# Refining a helical minibinder against HypA

The target, bacterial hydrogenase maturation factor HypA: MHEMAIVDSLFQIIDAKVKEHQIKKILKVKLKVGEMTVVEPMTLTACFKVYAQNTVAEGAELVIERVPLMGKCRECNHVFGISNFNFQCPQCENRAVDIVAGRELYIENLEVEM

The starting binder, 83 residues long: NKKLLERRKLGMKILKIISEALGVEELMRDYKQYKKEGKSDDEIANLLQEKAYIVAKENGLPEENYSYIDLLIKHLVEWFKSQ

Predicted starting complex, target first:
Amino acid sequence: MHEMAIVDSLFQIIDAKVKEHQIKKILKVKLKVGEMTVVEPMTLTACFKVYAQNTVAEGAELVIERVPLMGKCRECNHVFGISNFNFQCPQCENRAVDIVAGRELYIENLEVEM
Amino acid sequence: NKKLLERRKLGMKILKIISEALGVEELMRDYKQYKKEGKSDDEIANLLQEKAYIVAKENGLPEENYSYIDLLIKHLVEWFKSQ
């Protein structure tokens, strides 16, 4: 499962932070996930709960914030949401578009007790 | 910690087996039917856990590992409730 690999990577970071700062409890993990990072939220949360079991992260709320796929037209510099992977600029119809958002996968913050 | 890593690996194996064998859509239909029958979420969790135990036994999972099934089913019921 794709979600299993994401959670494994997430907990490499979390476990390191817990040790470094001697965190006693994790209350919330806020995660930014781009639209191109295709995940099933229920599956991701289930994987998170398995990894958190019997750790300071047990019972923590996982908050998943989606970041929409956004493009910037190279011709007219218009920034727009990309729907259905249609990379055509809605302003000038050019297809030379850079992806400027929607590939994220990172922890935005941790709410903890020290 | 080797024990933590082994526990996580086992839990993820169990989650994969149960997810592949039961299917979320079937469990959702069962949840909705039990809610129509007036059952509480705790009663529904127990019933769905028992169904998952049958699938776990058919896939050769030892009973000592069923606590991961309990965790999965409780998570799914919370998810179904929010839908």

The site spans two helical stretches of HypA and their neighbouring loops. One stretch presents Met4, Phe11 and the acidic Asp8 and Asp15. The other runs from Met42 through Ala46 and Lys49 to Val50 and Tyr51. The binder faces this largely nonpolar surface with helices 1, 2 and 4.

All structures and binding changes here are computed, with none measured in the lab. Each mutant is compared with the parent sequence, meaning the best design up to that point.

## 1. Leu72→Tyr

Note on Leu72→Tyr: predicted binding goes up sharply. On binder helix 4, leucine only grazes target Ala46, whereas tyrosine rests against it. Binder Lys16 also picks up target Met4. The ring probably fills space left beside the small alanine. This mutant becomes the parent sequence.

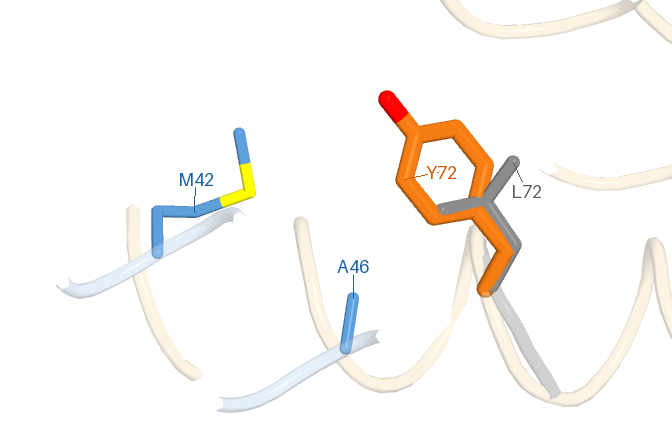
Leu72→Tyr beside target Met42 and Ala46, with the old side chain gray, the new one orange and target residues blue. These views use one predicted model apiece and draw its polar contacts as dashes; a bond that most other predictions lack is treated as absent in the text.

## 2. Leu4→Phe, Arg7→Ala and Gly11→Asp

Our model suggests that these helix 1 replacements greatly hinder recognition of HypA. In the parent, Leu4 lies against target Thr55, while Arg7 and Gly11 skim target Asn54 and Val50, respectively. The mutant cannot be placed reliably, so its contacts are unknown. A carboxylate beside nonpolar Val50 could be costly, but the three effects cannot be separated.

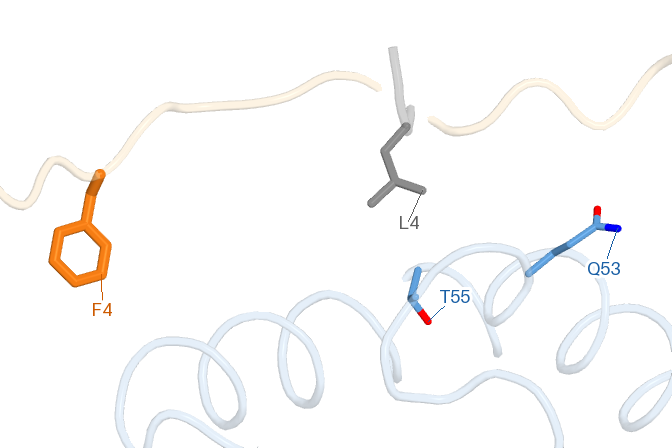
Leu4→Phe near target Gln53 and Thr55, with the mutant laid onto the parent's pose.

## 3. Met12→Gly, Leu71→Asp and His75→Phe

In the modelled complex, this triple mutant binds far less favorably than the parent sequence. Binder Met12, on helix 1, originally touches target Met4, Cys47, Val50 and Tyr51, while Leu71 and His75, on helix 4, cover the target helix from Met42 to Val50. No dependable arrangement emerges for the mutant. Removing one nonpolar side chain and charging another plausibly spoils packing, though no single replacement can be blamed.

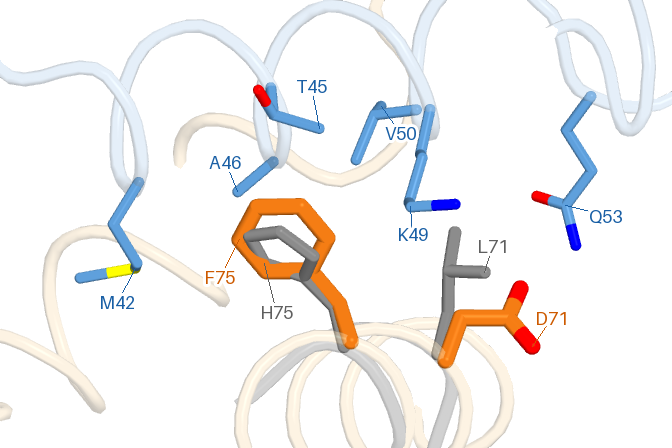
His75→Phe and Leu71→Asp laid onto the parent's pose, near target Met42, Ala46, Lys49 and Val50.

## 4. His75→Tyr

Under His75→Tyr, computed affinity drops steeply. Histidine hydrogen-bonds to the backbone of target Met42. Tyrosine still touches target Met42, Thr45 and Lys49, but loses that bond and the Ala46 contact, and binder Lys16 leaves target Met4. The longer, hydroxyl-tipped side chain may fit poorly in this arrangement.

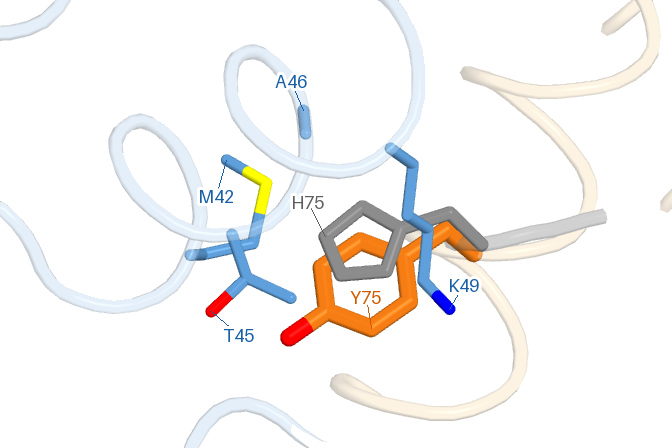
His75→Tyr with target Met42, Thr45, Ala46 and Lys49.

## 5. Gly11→Ile

If you make Gly11→Ile, binding is predicted to go up. Glycine scarcely reaches target Val50, while isoleucine nestles against both Val50 and Tyr51, probably covering exposed nonpolar surface.

The binder also shifts. Its Met12 trades target Cys47 and Val50 for Asp8, its Leu15 gains target Met4 and Val50, and its Leu4 leaves target Thr55. Ile11 is carried forward with Tyr72.

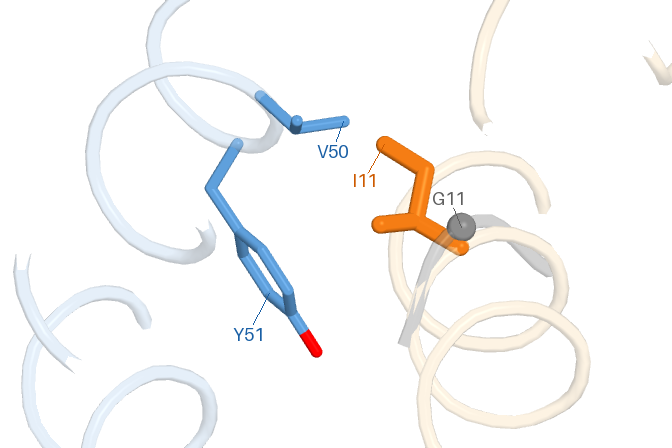
Gly11→Ile with target Val50 and Tyr51, the old binder laid onto the new pose.

## 6. Val24→Thr, His75→Phe and Trp79→Val

With these three replacements, expected binding goes up. On binder helix 2, Thr24 keeps valine's contact with target Met42 and adds a hydrogen bond to Thr43. On helix 4, His75 by now touches only target Ala46 and Lys49, and phenylalanine extends this to Val50 and Gln53. Val79 retains tryptophan's contacts with target Met42 and Thr45 but gives up Pro41.

Binder Gln83 gains target Met42 as Leu76 loses it, and binder Tyr68 loosens from target Val50. The credit belongs to the group, and all three enter the parent sequence. Phe75 also appears in mutant 3, a reminder that a poor combination does not condemn each member.

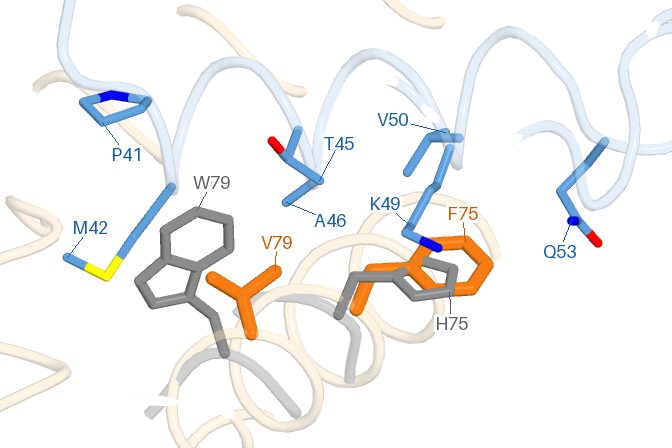
His75→Phe and Trp79→Val with target Pro41, Met42, Thr45, Ala46, Lys49, Val50 and Gln53.

## 7. Met28→Phe

Our model suggests that Met28→Phe has little effect on recognition. Either side chain on helix 2 leans against target Met42, so the ring seems to offer nothing beyond methionine's nonpolar contact. The parent keeps Met28.

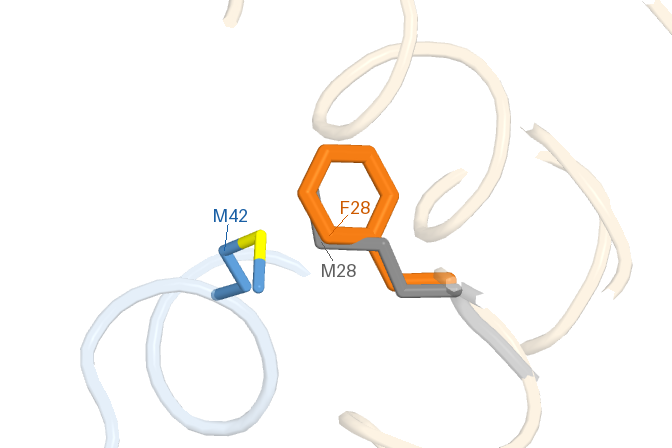
Met28→Phe beside target Met42.

## 8. Arg8→Gln

In the computed complex, the Arg8→Gln mutant binds less favorably than the parent sequence. From helix 1, arginine forms a salt bridge with target Asp15, lies against Phe11 and Tyr51, and hydrogen-bonds to the Tyr51 backbone.

Glutamine keeps contact with Tyr51 and hydrogen-bonds to Asp15, but lacks the charge pairing and misses Phe11. Those losses probably outweigh a new hydrogen bond from binder Arg7 to the target's Tyr51 backbone.

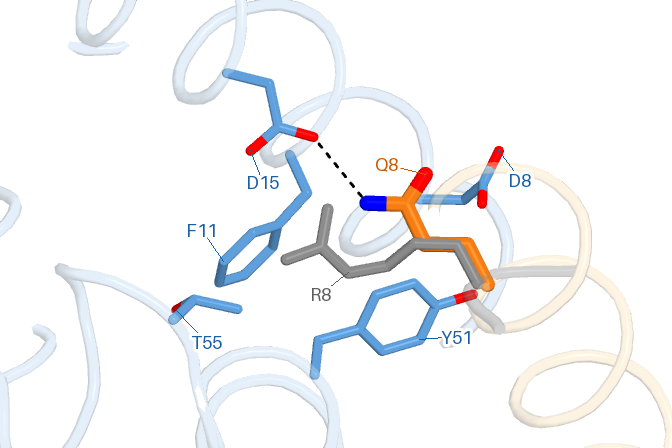
Arg8→Gln with target Phe11, Asp15, Tyr51 and their neighbours.

## 9. Arg7→Ala

Under Arg7→Ala, predicted affinity holds steady. Arginine hydrogen-bonds to the backbone of target Gln53, and alanine makes no lasting contact. That bond appears dispensable, perhaps because water can satisfy the same groups. The parent sequence is unchanged.

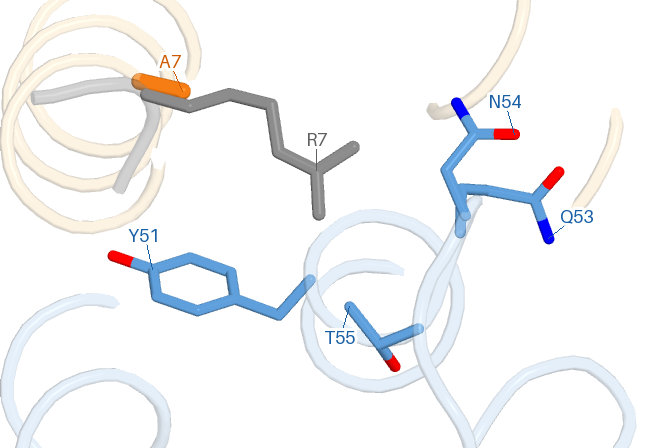
Arg7→Ala near target Tyr51, Gln53, Asn54 and Thr55.

## 10. Lys16→Ala, Thr24→Phe and Val79→Tyr

If you make these replacements together, modelled binding goes down. Ala16 only brushes target Met4, where lysine sat snugly. Phe24 touches target Glu40 and Met42 but forfeits the hydrogen bond to Thr43. Tyr79 adds packing and a hydrogen bond with target Lys49, while binder Phe75 loses target Gln53. The gains apparently fail to offset the losses, although each replacement's share is unknown.

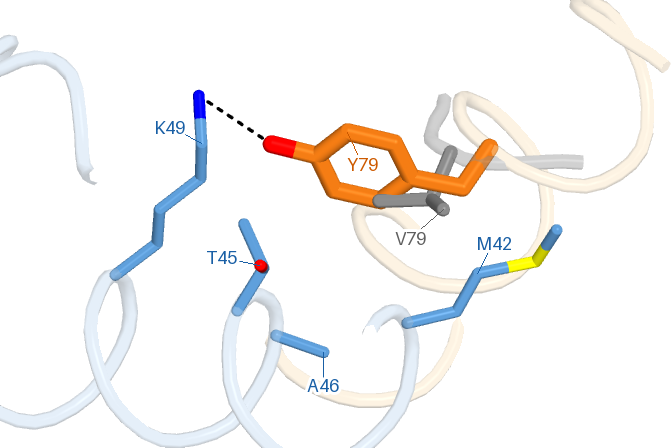
Val79→Tyr with target Met42, Thr45, Ala46 and Lys49.

## 11. Arg8→Glu, Met28→Glu and Leu76→Lys

Note on this trio: predicted binding falls sharply. The binder sits differently, with Glu8 meeting target Ala5 and Ser9 instead of Phe11, Asp15 and Tyr51. Binder Met28 and Leu76 touch target Met42 and Ala46, respectively, but their charged successors find no stable partner. Repulsion from Asp15 and the cost of burying charges may both contribute.

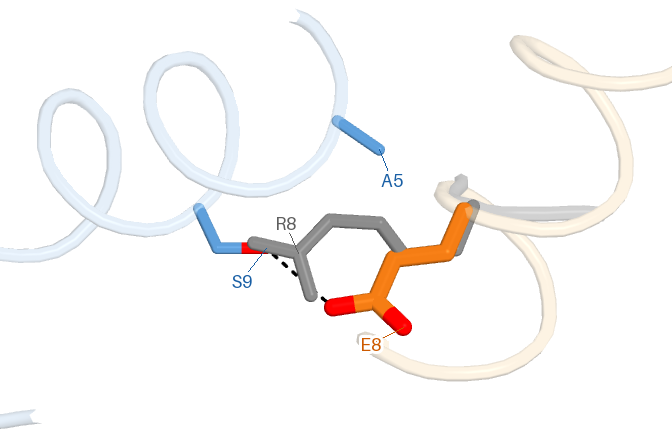
Arg8→Glu with target Ala5 and Ser9, the old binder laid onto the new pose.

## 12. Arg7→Lys

Our model suggests that Arg7→Lys leaves recognition about the same. Lysine gives up the bond to the target's Gln53 backbone and merely grazes Gln53 and Asn54. Like the alanine result, this implies that position 7 contributes little. Arg7 stays.

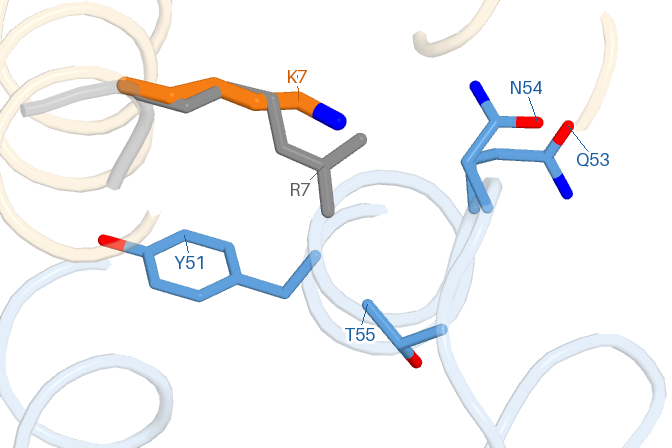
Arg7→Lys near target Tyr51, Gln53, Asn54 and Thr55.

## 13. Tyr72→Ile

The Tyr72→Ile mutant is computed to bind far less favorably than the parent sequence. Tyrosine now bridges both target helices through Met4 and Ala46, while isoleucine holds neither. Binder Ile11, Met12 and Leu15 also lose contacts. Binder Glu78 gains a salt bridge with target Lys49, but binder Glu25 approaches the like-charged target Glu40. Since leucine also fares poorly here, the ring's reach probably matters.

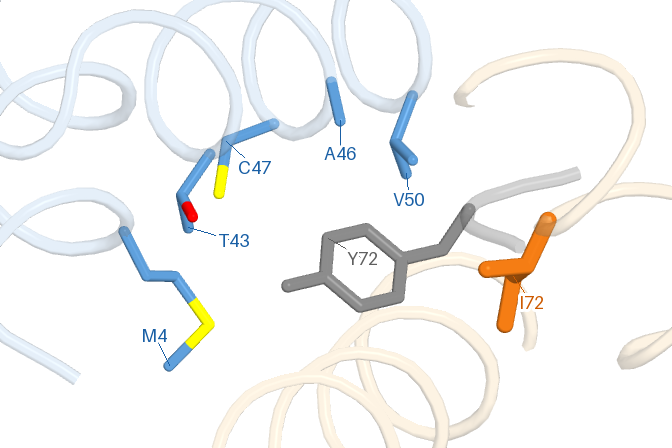
Tyr72→Ile with target Met4, Thr43, Ala46, Cys47 and Val50.

## 14. Leu71→Ile, Phe75→Arg and Glu78→Asp

Under these helix 4 replacements, expected affinity goes down. Arg75 keeps target Ala46 and Lys49 but loses Val50 and Gln53. Ile71 retains target Gln53 and, along with binder Tyr72, picks up Val50. Neither acid at binder position 78 engages HypA consistently. Losing the Phe75 ring is a plausible cause, though this mutant does not isolate it.

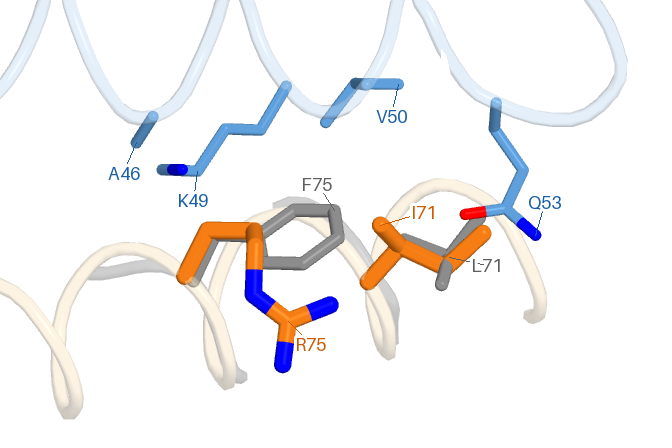
Phe75→Arg and Leu71→Ile with target Ala46, Lys49, Val50 and Gln53.

## 15. Phe75→Ile

If you make Phe75→Ile alone, predicted binding goes down. Like arginine, isoleucine reaches target Ala46 and Lys49 but misses Val50 and Gln53. Binder Leu71 and Tyr72 take up Val50, and binder Val79 loses target Thr45. Nonpolar character alone seems insufficient, with the flat phenyl ring covering this stretch better.

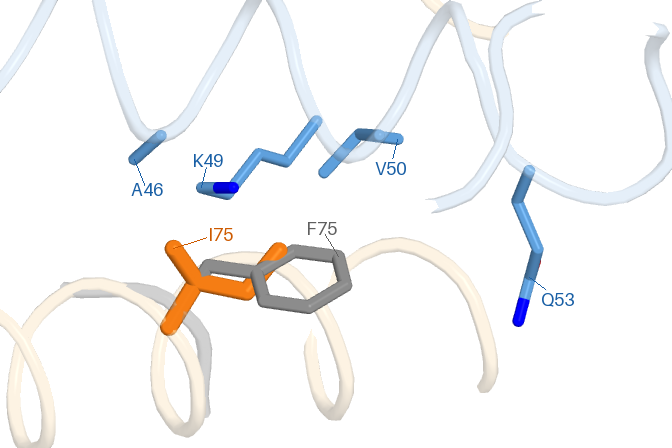
Phe75→Ile with target Ala46, Lys49, Val50 and Gln53.

## 16. Arg8→Leu, Tyr68→Gln and Leu71→Tyr

With this combination, computed binding drops steeply. In the parent, Arg8 pairs with target Asp15, while on helix 4 Tyr68 skims target Val50 and Leu71 meets target Gln53. The mutant's placement is too uncertain for contacts to explain the result, though leucine cannot form a salt bridge.

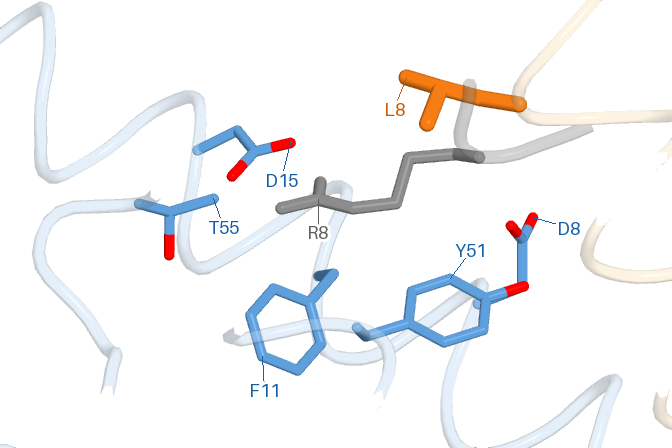
Arg8→Leu laid onto the parent's pose, near target Phe11, Asp15 and Tyr51.

## 17. Arg8→Leu

Our model suggests that Arg8→Leu by itself severely hinders recognition. Leucine maintains packing and a backbone hydrogen bond with target Tyr51 but loses Phe11 and Asp15. Binder Leu4 moves against target Asp15, and binder Ile11 leaves target Val50.

This replacement could therefore account for the previous mutant's decline. Glutamine's milder penalty suggests that even a neutral polar link to Asp15 has value.

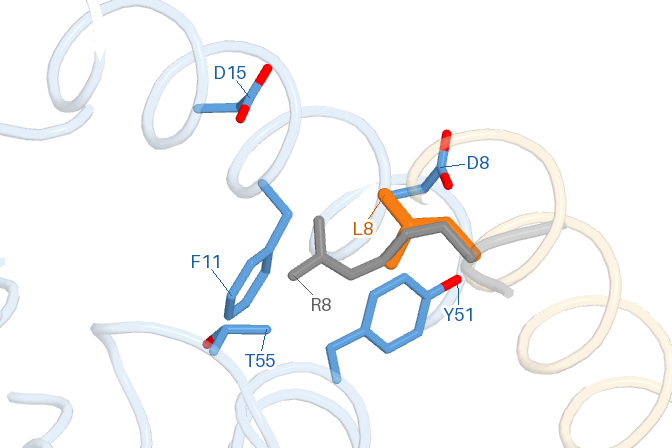
Arg8→Leu with target Asp8, Phe11, Asp15, Tyr51 and Thr55.

## The resulting design

The best design overall is mutant 6, which carries Gly11→Ile, Val24→Thr, Leu72→Tyr, His75→Phe and Trp79→Val. Its interface is modelled with confidence, and its predicted binding is far better than that of the starting binder.

Its sequence: NKKLLERRKLIMKILKIISEALGTEELMRDYKQYKKEGKSDDEIANLLQEKAYIVAKENGLPEENYSYIDLYIKFLVEVFKSQ

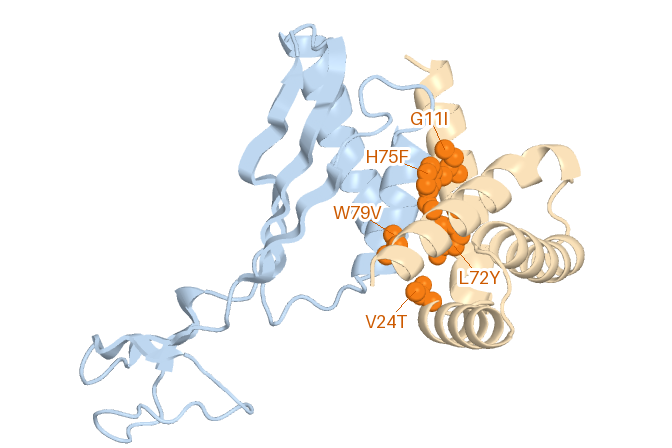
The whole final complex, with HypA pale blue, the binder pale orange and side chains that differ from the start as orange spheres.

## What HypA wants from a binder

On binder helix 1, the predictions favor arginine at position 8, pairing with target Asp15 beside Phe11 and Tyr51, and a nonpolar side chain such as isoleucine at 11, against target Val50 and Tyr51. On helix 4, they favor tyrosine at 72, spanning target Met4 and Ala46, and phenylalanine at 75, reaching from target Ala46 to Gln53.

Binder Met12 and Leu15 cover target Met4, while Thr24, Met28 and Val79 surround target Met42, though their individual contributions are less certain. Binder position 7 tolerates alanine or lysine, and 28 accepts phenylalanine.

The predictions argue against replacing Arg8, exchanging the rings at 72 or 75 for branched aliphatic side chains, and, in the one background tested, tyrosine at 75. More tentatively, since the evidence comes from combined replacements, they disfavor new charges at binder positions 11, 28, 71, 75 and 76, which face the target's largely nonpolar helix.